# Designing a minibinder against a leucine-rich repeat domain

A loop leucine, met by several binder side chains at once, was the most distinctive residue of this site on a leucine-rich repeat domain-containing protein from Paenibacillaceae. All structures and binding effects described here came from computer prediction, with no experiment behind them.

Target sequence: MKKYLAGLLITFVICLGLPGQAYMEASNQQPLAFEDFKLEQAIKSLLNKNDDESLTKEDLESLTDVPLSGKEIKSLQGLEYAVNVTTLELDSNQIEDIKPLRKLTKLTDLSILRNQINDLSPLAGLV

Starting binder sequence: SKEELEAYKEFLKERIKKNPNDEESKRMLKAVEQLEEYEKKGLKAESEPPDEENVGEAPFLIYITR

Co-folded model of the target and the binder:
């Protein structure tokens, strides 16, 4: 019974044109799910990707200077994969939670003006 | 600058003194205190001038030194 459910999931992935087994083994090529469409869209624009293209872990790892001010962003979920980011501009968004930034150890410049952030404990490991 | 952050801190303290139930100001005061602690470790922070209309909005620009 459980093996047939796993086979159904692989079939669904193949029907979408994604090879299920290669998907499991090529984690940097795996499509990322974003909670916030505005964040996903803004990153795709920075990378010159079309709306029908998926963002991958490799795409996020390529980011270093990330201008995301004024994008109506509410959630930073997904940015935890941007492990090489050094400059992050997030002014004039609707962000409350910066936990996705807590392990971005290369970060040197962070602008968070005009957001709803009042807990800066995620930055403790970056100092 | 440090002077801007200190001015913002005093602004928040006065708001809490006038209204001890102002939870937004209390949370933002904790954020300022976190920034002060991080500044001892090399982080630099700037804040916008105090503004009673924008207490709930993060006023911080942060530079993280290595």
């Amino acid at each position: 019974m459980k093996k047939y459910l796993a086979g159904l999931l692989i079939t669904f992935v193949i029907c979408l044109g994604l090879p299920g087994q290669a998907y499991m083994e090529a984690s940097n090529q795996q499509p990322l799910a974003f909670e916030d469409f505005k964040l996903e869209q803004a990153i795709k624009s920075l990378l010159n990707k079309n709306d029908d293209e998926s963002l991958t872990k490799e795409d996020l790892e390529s980011l270093t200077d990330v201008p995301l001010s004024g994008k109506e962003i509410k959630s930073l979920q997904g940015l935890e994969y941007a492990v090489n980011v050094t400059t992050l501009e997030l002014d004039s968004n609707q962000i409350e939670d910066i936990k996705p930034l807590r392990k971005l150890t290369k970060l040197t410049d962070l602008s968070i003006l005009r957001n709803q952030i009042n807990d800066l404990s995620p930055l403790a490991g970056l100092v | 600058s440090k002077e801007e952050l200190e001015a913002y801190k005093e602004f928040l303290k006065e708001r809490i003194k006038k209204n001890p139930n102002d939870e937004e100001s209390k949370r933002m005061l904790k954020a300022v205190e976190q920034l002060e602690e991080y500044e001892k470790k090399g982080l630099k922070a700037e804040s916008e001038p105090p503004d009673e209309e924008n207490v709930g909005e993060a006023p911080f620009l942060i530079y993280i030194t290595r």

That leucine was the target's L120. In the 66-residue starting binder, A31, Q34, L35 and Y38 of the second helix gathered around it, joined by F60 from the second strand. This strand paired with the target's backbone through F60, I62 and I64, while the loop before it ran past the target's R114 to I117. Every substitution below was made in the binder, starting from the running best.

## The paired strand and its loop

The first design combined E48->F with I64->V, and predicted affinity fell. Loop residue E48 had formed a salt bridge with the target's R114, whereas phenylalanine retained only the contact with L113. On the strand, the shorter valine kept its backbone hydrogen bond to the target's T108 but no longer reached L107. Either loss could have contributed, and the pair was dropped.

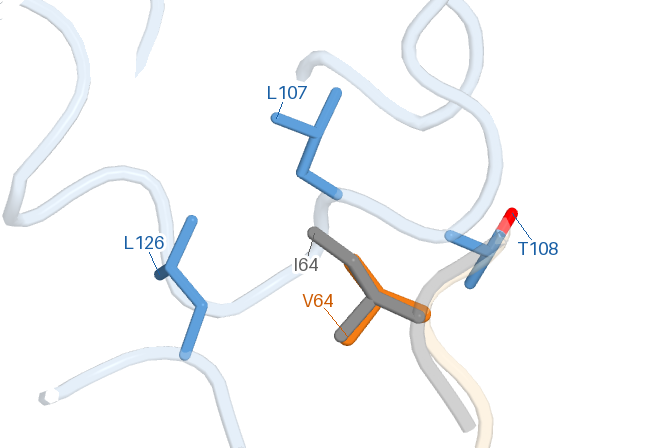
I64->V beside the target's L107, T108 and L126, with the old side chain in gray, the new one in orange and target residues in blue. The close-ups each come from a single predicted structure, whose polar contacts are dashed; some don't hold up in repeat predictions, and the text doesn't count them.

With A58->T, predicted affinity rose sharply. Alanine in this loop had made backbone hydrogen bonds to the target's R114 and N115 and touched I117. Threonine preserved these, added contact with I112 and N115, and hydrogen-bonded to the backbone of N115 and I117. Its methyl and hydroxyl groups probably suited a spot offering both nonpolar surface and available backbone groups. Although the binder's I64 lost some packing, this design became the running best.

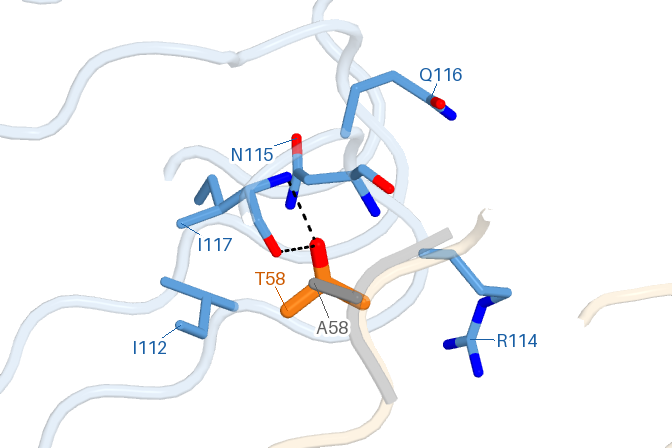
A58->T among the target's I112, R114, N115, Q116 and I117.

Next door, P59->H was predicted to impair binding. Both residues only grazed the target's L113, though the binder's L61 lost its contact with that leucine. Proline restricts the backbone and may have held the loop in shape as it entered the strand, so its value may have been indirect. It stayed.

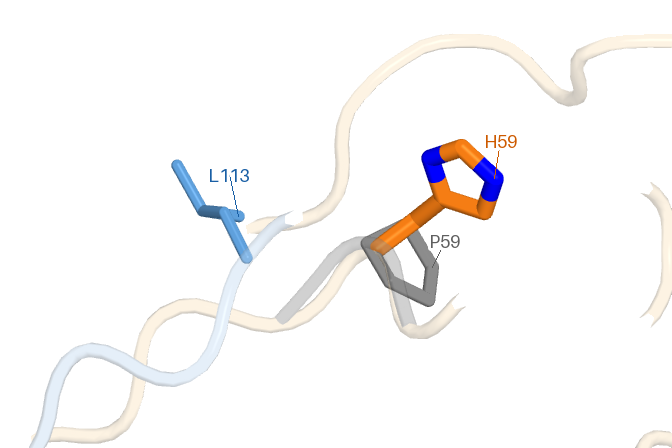
P59->H near the target's L113.

## The helix and the target's C-terminus

Pairing Y38->L with L61->N left predicted affinity essentially unchanged. In the helix, tyrosine had hydrogen-bonded to the backbone of the target's L120 and lain against L120, L123, A124 and V127; leucine reached only L123 and A124. On the strand, asparagine gained a hydrogen bond to the target's S111. A loss and a gain may have cancelled, and neither substitution was kept.

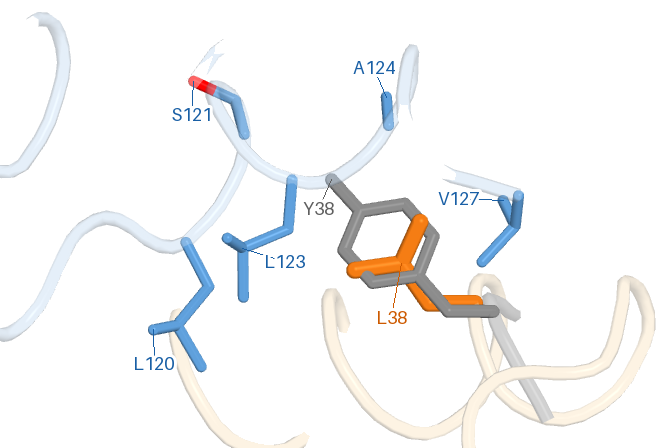
Y38->L facing the target's L120, S121, L123, A124 and V127.

The predicted effect of K41->R together with N54->R was positive. Arginine at helix position 41 rested against the target's V127, as lysine had. Loop residue N54 had lacked a lasting target contact, and its replacement sat near the target's R114, where like charges would ordinarily repel. These contacts did not explain the gain, and neither substitution could be credited alone. Both entered the running best.

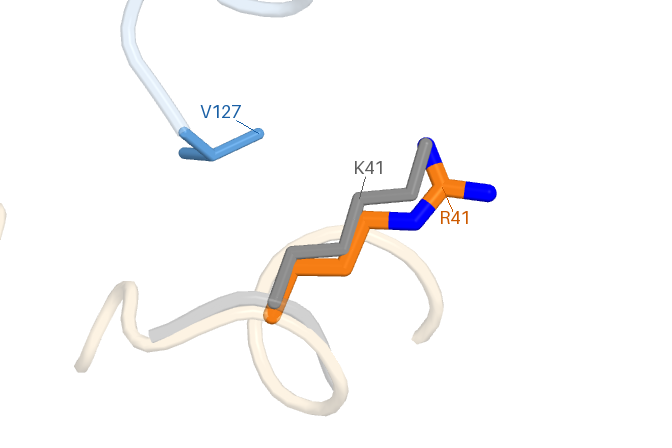
K41->R next to the target's V127.

L43->I, in the binder's first strand, was predicted to destabilize the complex. Either isomer touched the target's V127, but with isoleucine the binder's Y38 lost contact with that valine, and E57 with the target's R114. Branching closer to the backbone may have disturbed the neighbouring packing. Leucine was retained.

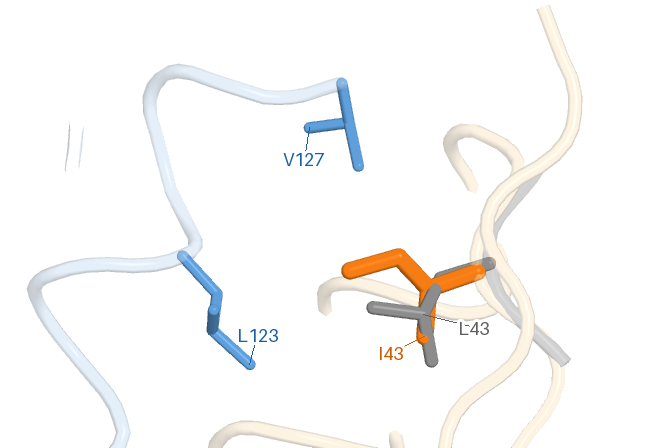
L43->I with the target's L123 and V127.

## The hydrophobic surface around L120

Predicted affinity fell steeply with F60->R. Phenylalanine had nestled against the target's I112 and L120 while its backbone bonded to I112. The variant could not be placed on the target with confidence, so its contacts were unknown. A charged group was probably a poor match for this nonpolar spot, and the design was discarded.

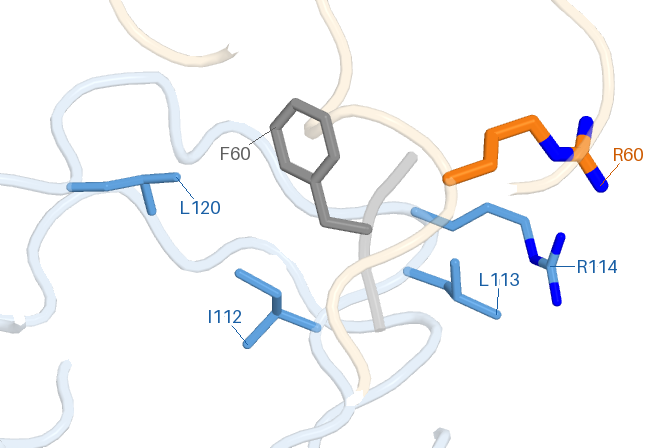
F60->R laid onto the earlier design's pose, with the target's I112, L113, R114 and L120.

A design carrying Q34->H and F60->Y was predicted to impair binding severely. Glutamine in the helix had touched the target's L120 and hydrogen-bonded to its backbone and to D119. Histidine gave all this up for a contact with S121. Tyrosine kept phenylalanine's contacts with I112 and L120, though its hydroxyl may have been awkward among them. The visible loss lay at position 34, but the blame could not be divided, and both substitutions were rejected.

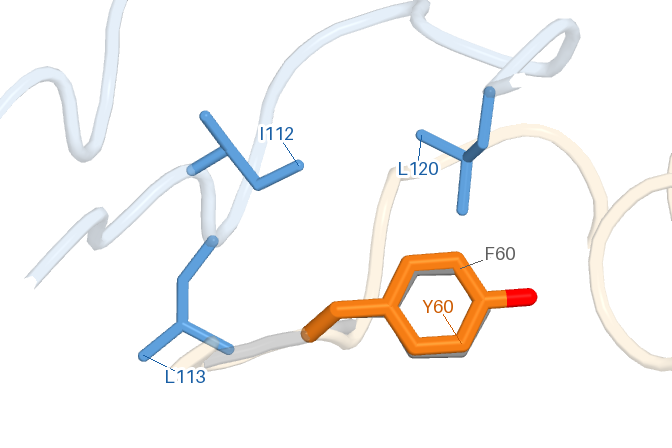
F60->Y beside the target's I112, L113 and L120.

Y38->I had a negative predicted effect. Isoleucine covered the target's L123, A124 and V127 but lost both the packing and the hydrogen bond at L120. Leucine had lost those too without a net penalty, albeit alongside L61->N, so isoleucine's poorer fit in a helix may also have mattered. Tyrosine remained.

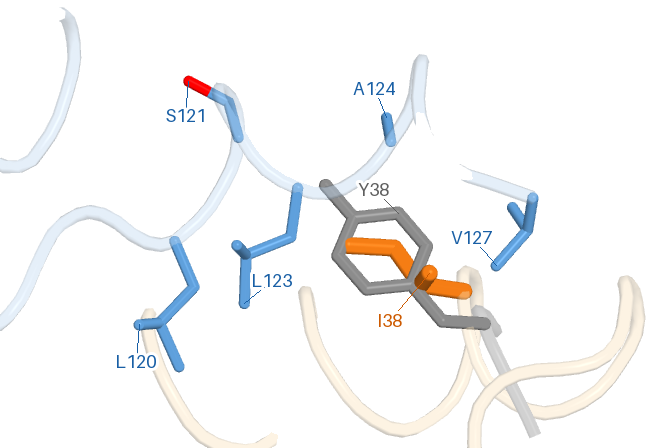
Y38->I facing the target's L120, S121, L123, A124 and V127.

Together, R41->M and F60->M were predicted to destabilize the complex greatly, and were not adopted. Methionine 41 still touched the target's V127, while methionine 60 kept contact with I112 but lost L120 and the backbone hydrogen bond. A flexible chain plausibly filled this space less well than a flat ring, although removing the charge at 41 could also have contributed.

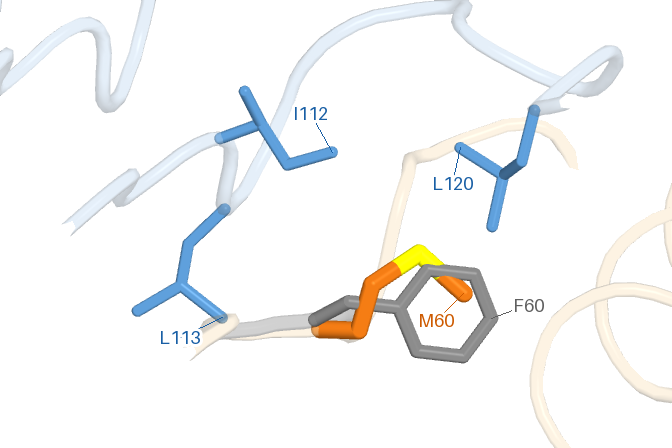
F60->M near the target's I112, L113 and L120.

Combining L43->Y with Y63->W brought a large fall in predicted affinity. The bulkier residues kept the same target partners, V127 for position 43 and D109 for position 63 on the paired strand. Elsewhere, however, the binder's E48, F60 and I62 lost packing against L113, I112 and L110, respectively. One or both rings may have nudged the strand out of its fit, and the running best stood.

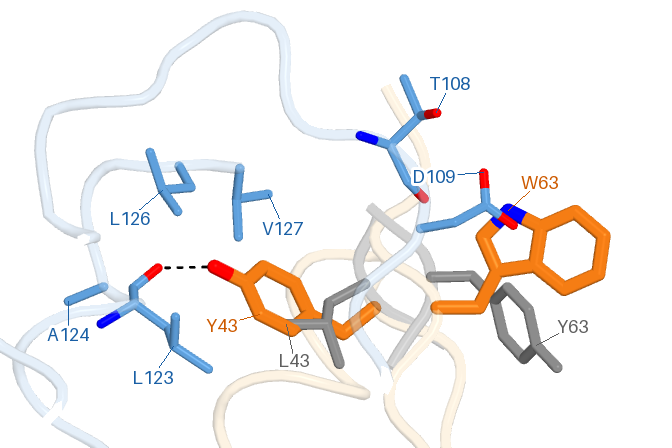
Y63->W and L43->Y with the target's T108, D109, L123, A124, L126 and V127.

Y38->F made no appreciable difference to predicted binding. Phenylalanine lacked the hydrogen bond to the backbone of the target's L120 but still spanned L120, L123, A124 and V127. This suggested that the ring supplied most of tyrosine's contribution. With nothing gained, Y38 was left in place.

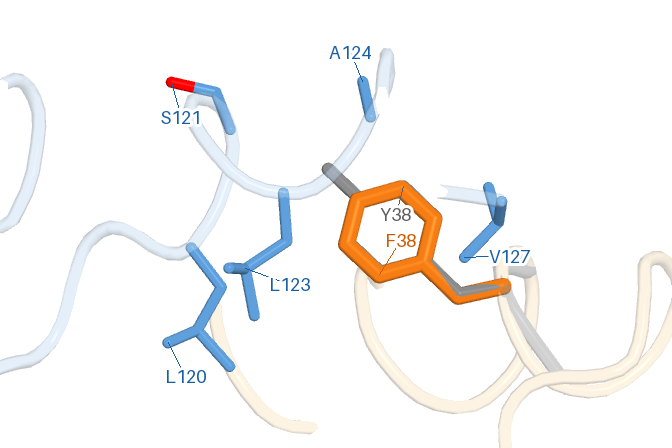
Y38->F facing the target's L120, S121, L123, A124 and V127.

## From R114 along the target's edge

Predicted affinity dropped when G56->L was joined by E57->S. Leucine, like glycine, merely brushed the target's N115 and Q116. Glutamate had leaned against R114, whereas serine scarcely met R114 or N115. Losing a negative charge near that arginine, or glycine's freedom in the loop, could have accounted for the result. Neither substitution was carried forward.

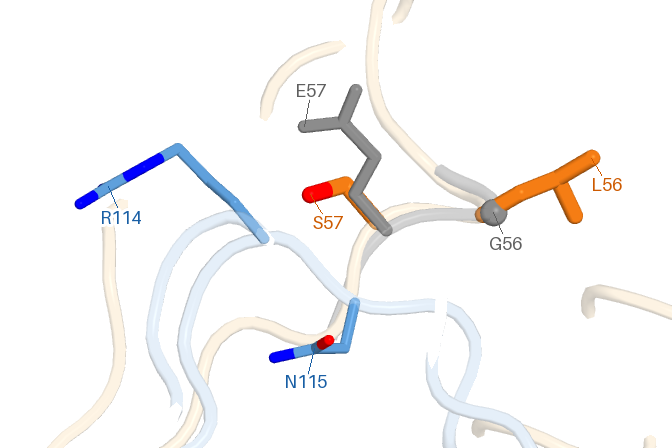
E57->S and G56->L near the target's R114 and N115.

L61->K was predicted to improve binding. Leucine had touched the target's L113, while lysine lay against S111 instead. No new hydrogen bond or salt bridge appeared, so the contacts offered little explanation. Since asparagine had also been tolerated here in a paired design, this strand position may have been exposed enough to welcome a polar residue. The design became the running best.

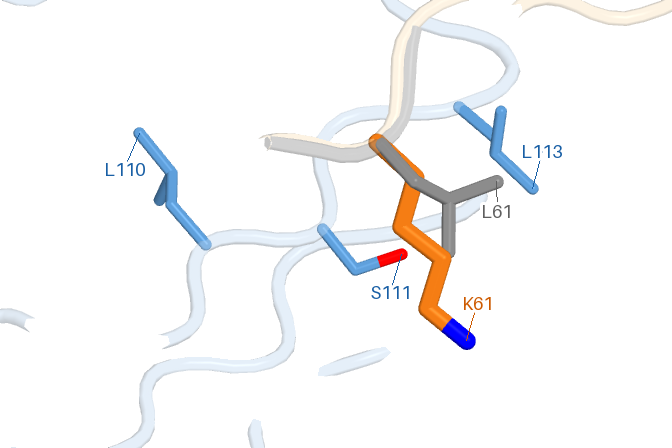
L61->K beside the target's L110, S111 and L113.

For I64->Y, the predicted effect was negative. Tyrosine kept the backbone hydrogen bond to the target's T108 and the contact with L126, and extended to L107, T108 and V127. Touching more of the target did not help, perhaps because the large ring fitted this hydrophobic spot less comfortably. Isoleucine stayed.

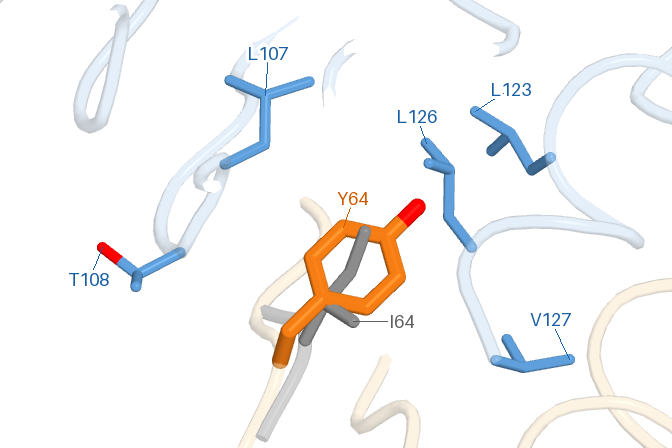
I64->Y among the target's L107, T108, L123, L126 and V127.

On its own, E48->F was predicted to destabilize the complex and was set aside. Once again, contact with the target's L113 survived while the salt bridge to R114 disappeared, pointing to that charge pair as useful. This substitution might therefore have explained the first design's decline, leaving the effect of I64->V unresolved.

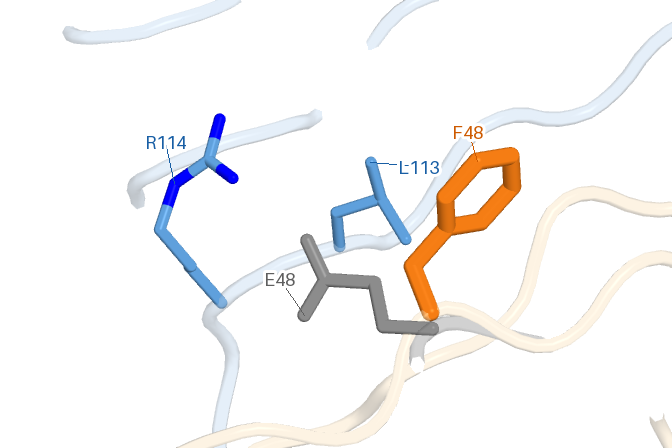
E48->F next to the target's L113 and R114.

## What this target wants from a binder

The best design overall carried K41->R, N54->R, A58->T and L61->K. Its interface was modelled with confidence, and its predicted affinity was far above that of the start.

Final binder sequence: SKEELEAYKEFLKERIKKNPNDEESKRMLKAVEQLEEYEKRGLKAESEPPDEERVGETPFKIYITR

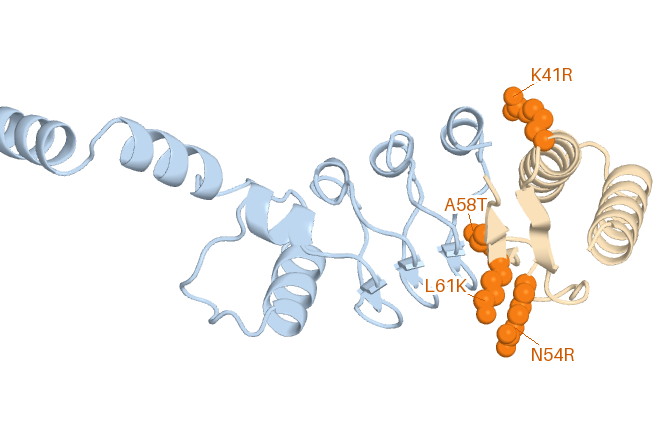
The whole final complex, with the target in pale blue, the binder in pale orange and side chains that differ from the start as orange spheres.

The predictions favored a binder strand paired with the target's backbone through positions 60, 62 and 64, with a helix covering L120 and the nearby hydrophobic residues. On the binder, they favored threonine at 58 for packing and hydrogen bonding, phenylalanine at 60, and tyrosine or phenylalanine at 38. Glutamate suited 48, opposite the target's R114, and lysine suited 61. Proline at 59, leucine at 43 and isoleucine at 64 were best left alone. Support for hydrogen-bonding glutamine at 34 and for arginine at 41 and 54 came only from paired substitutions.

The predictions argued against burying a charge at 60, giving up the salt bridge at 48, placing isoleucine at 38 or 43, and crowding the strands with larger aromatic rings.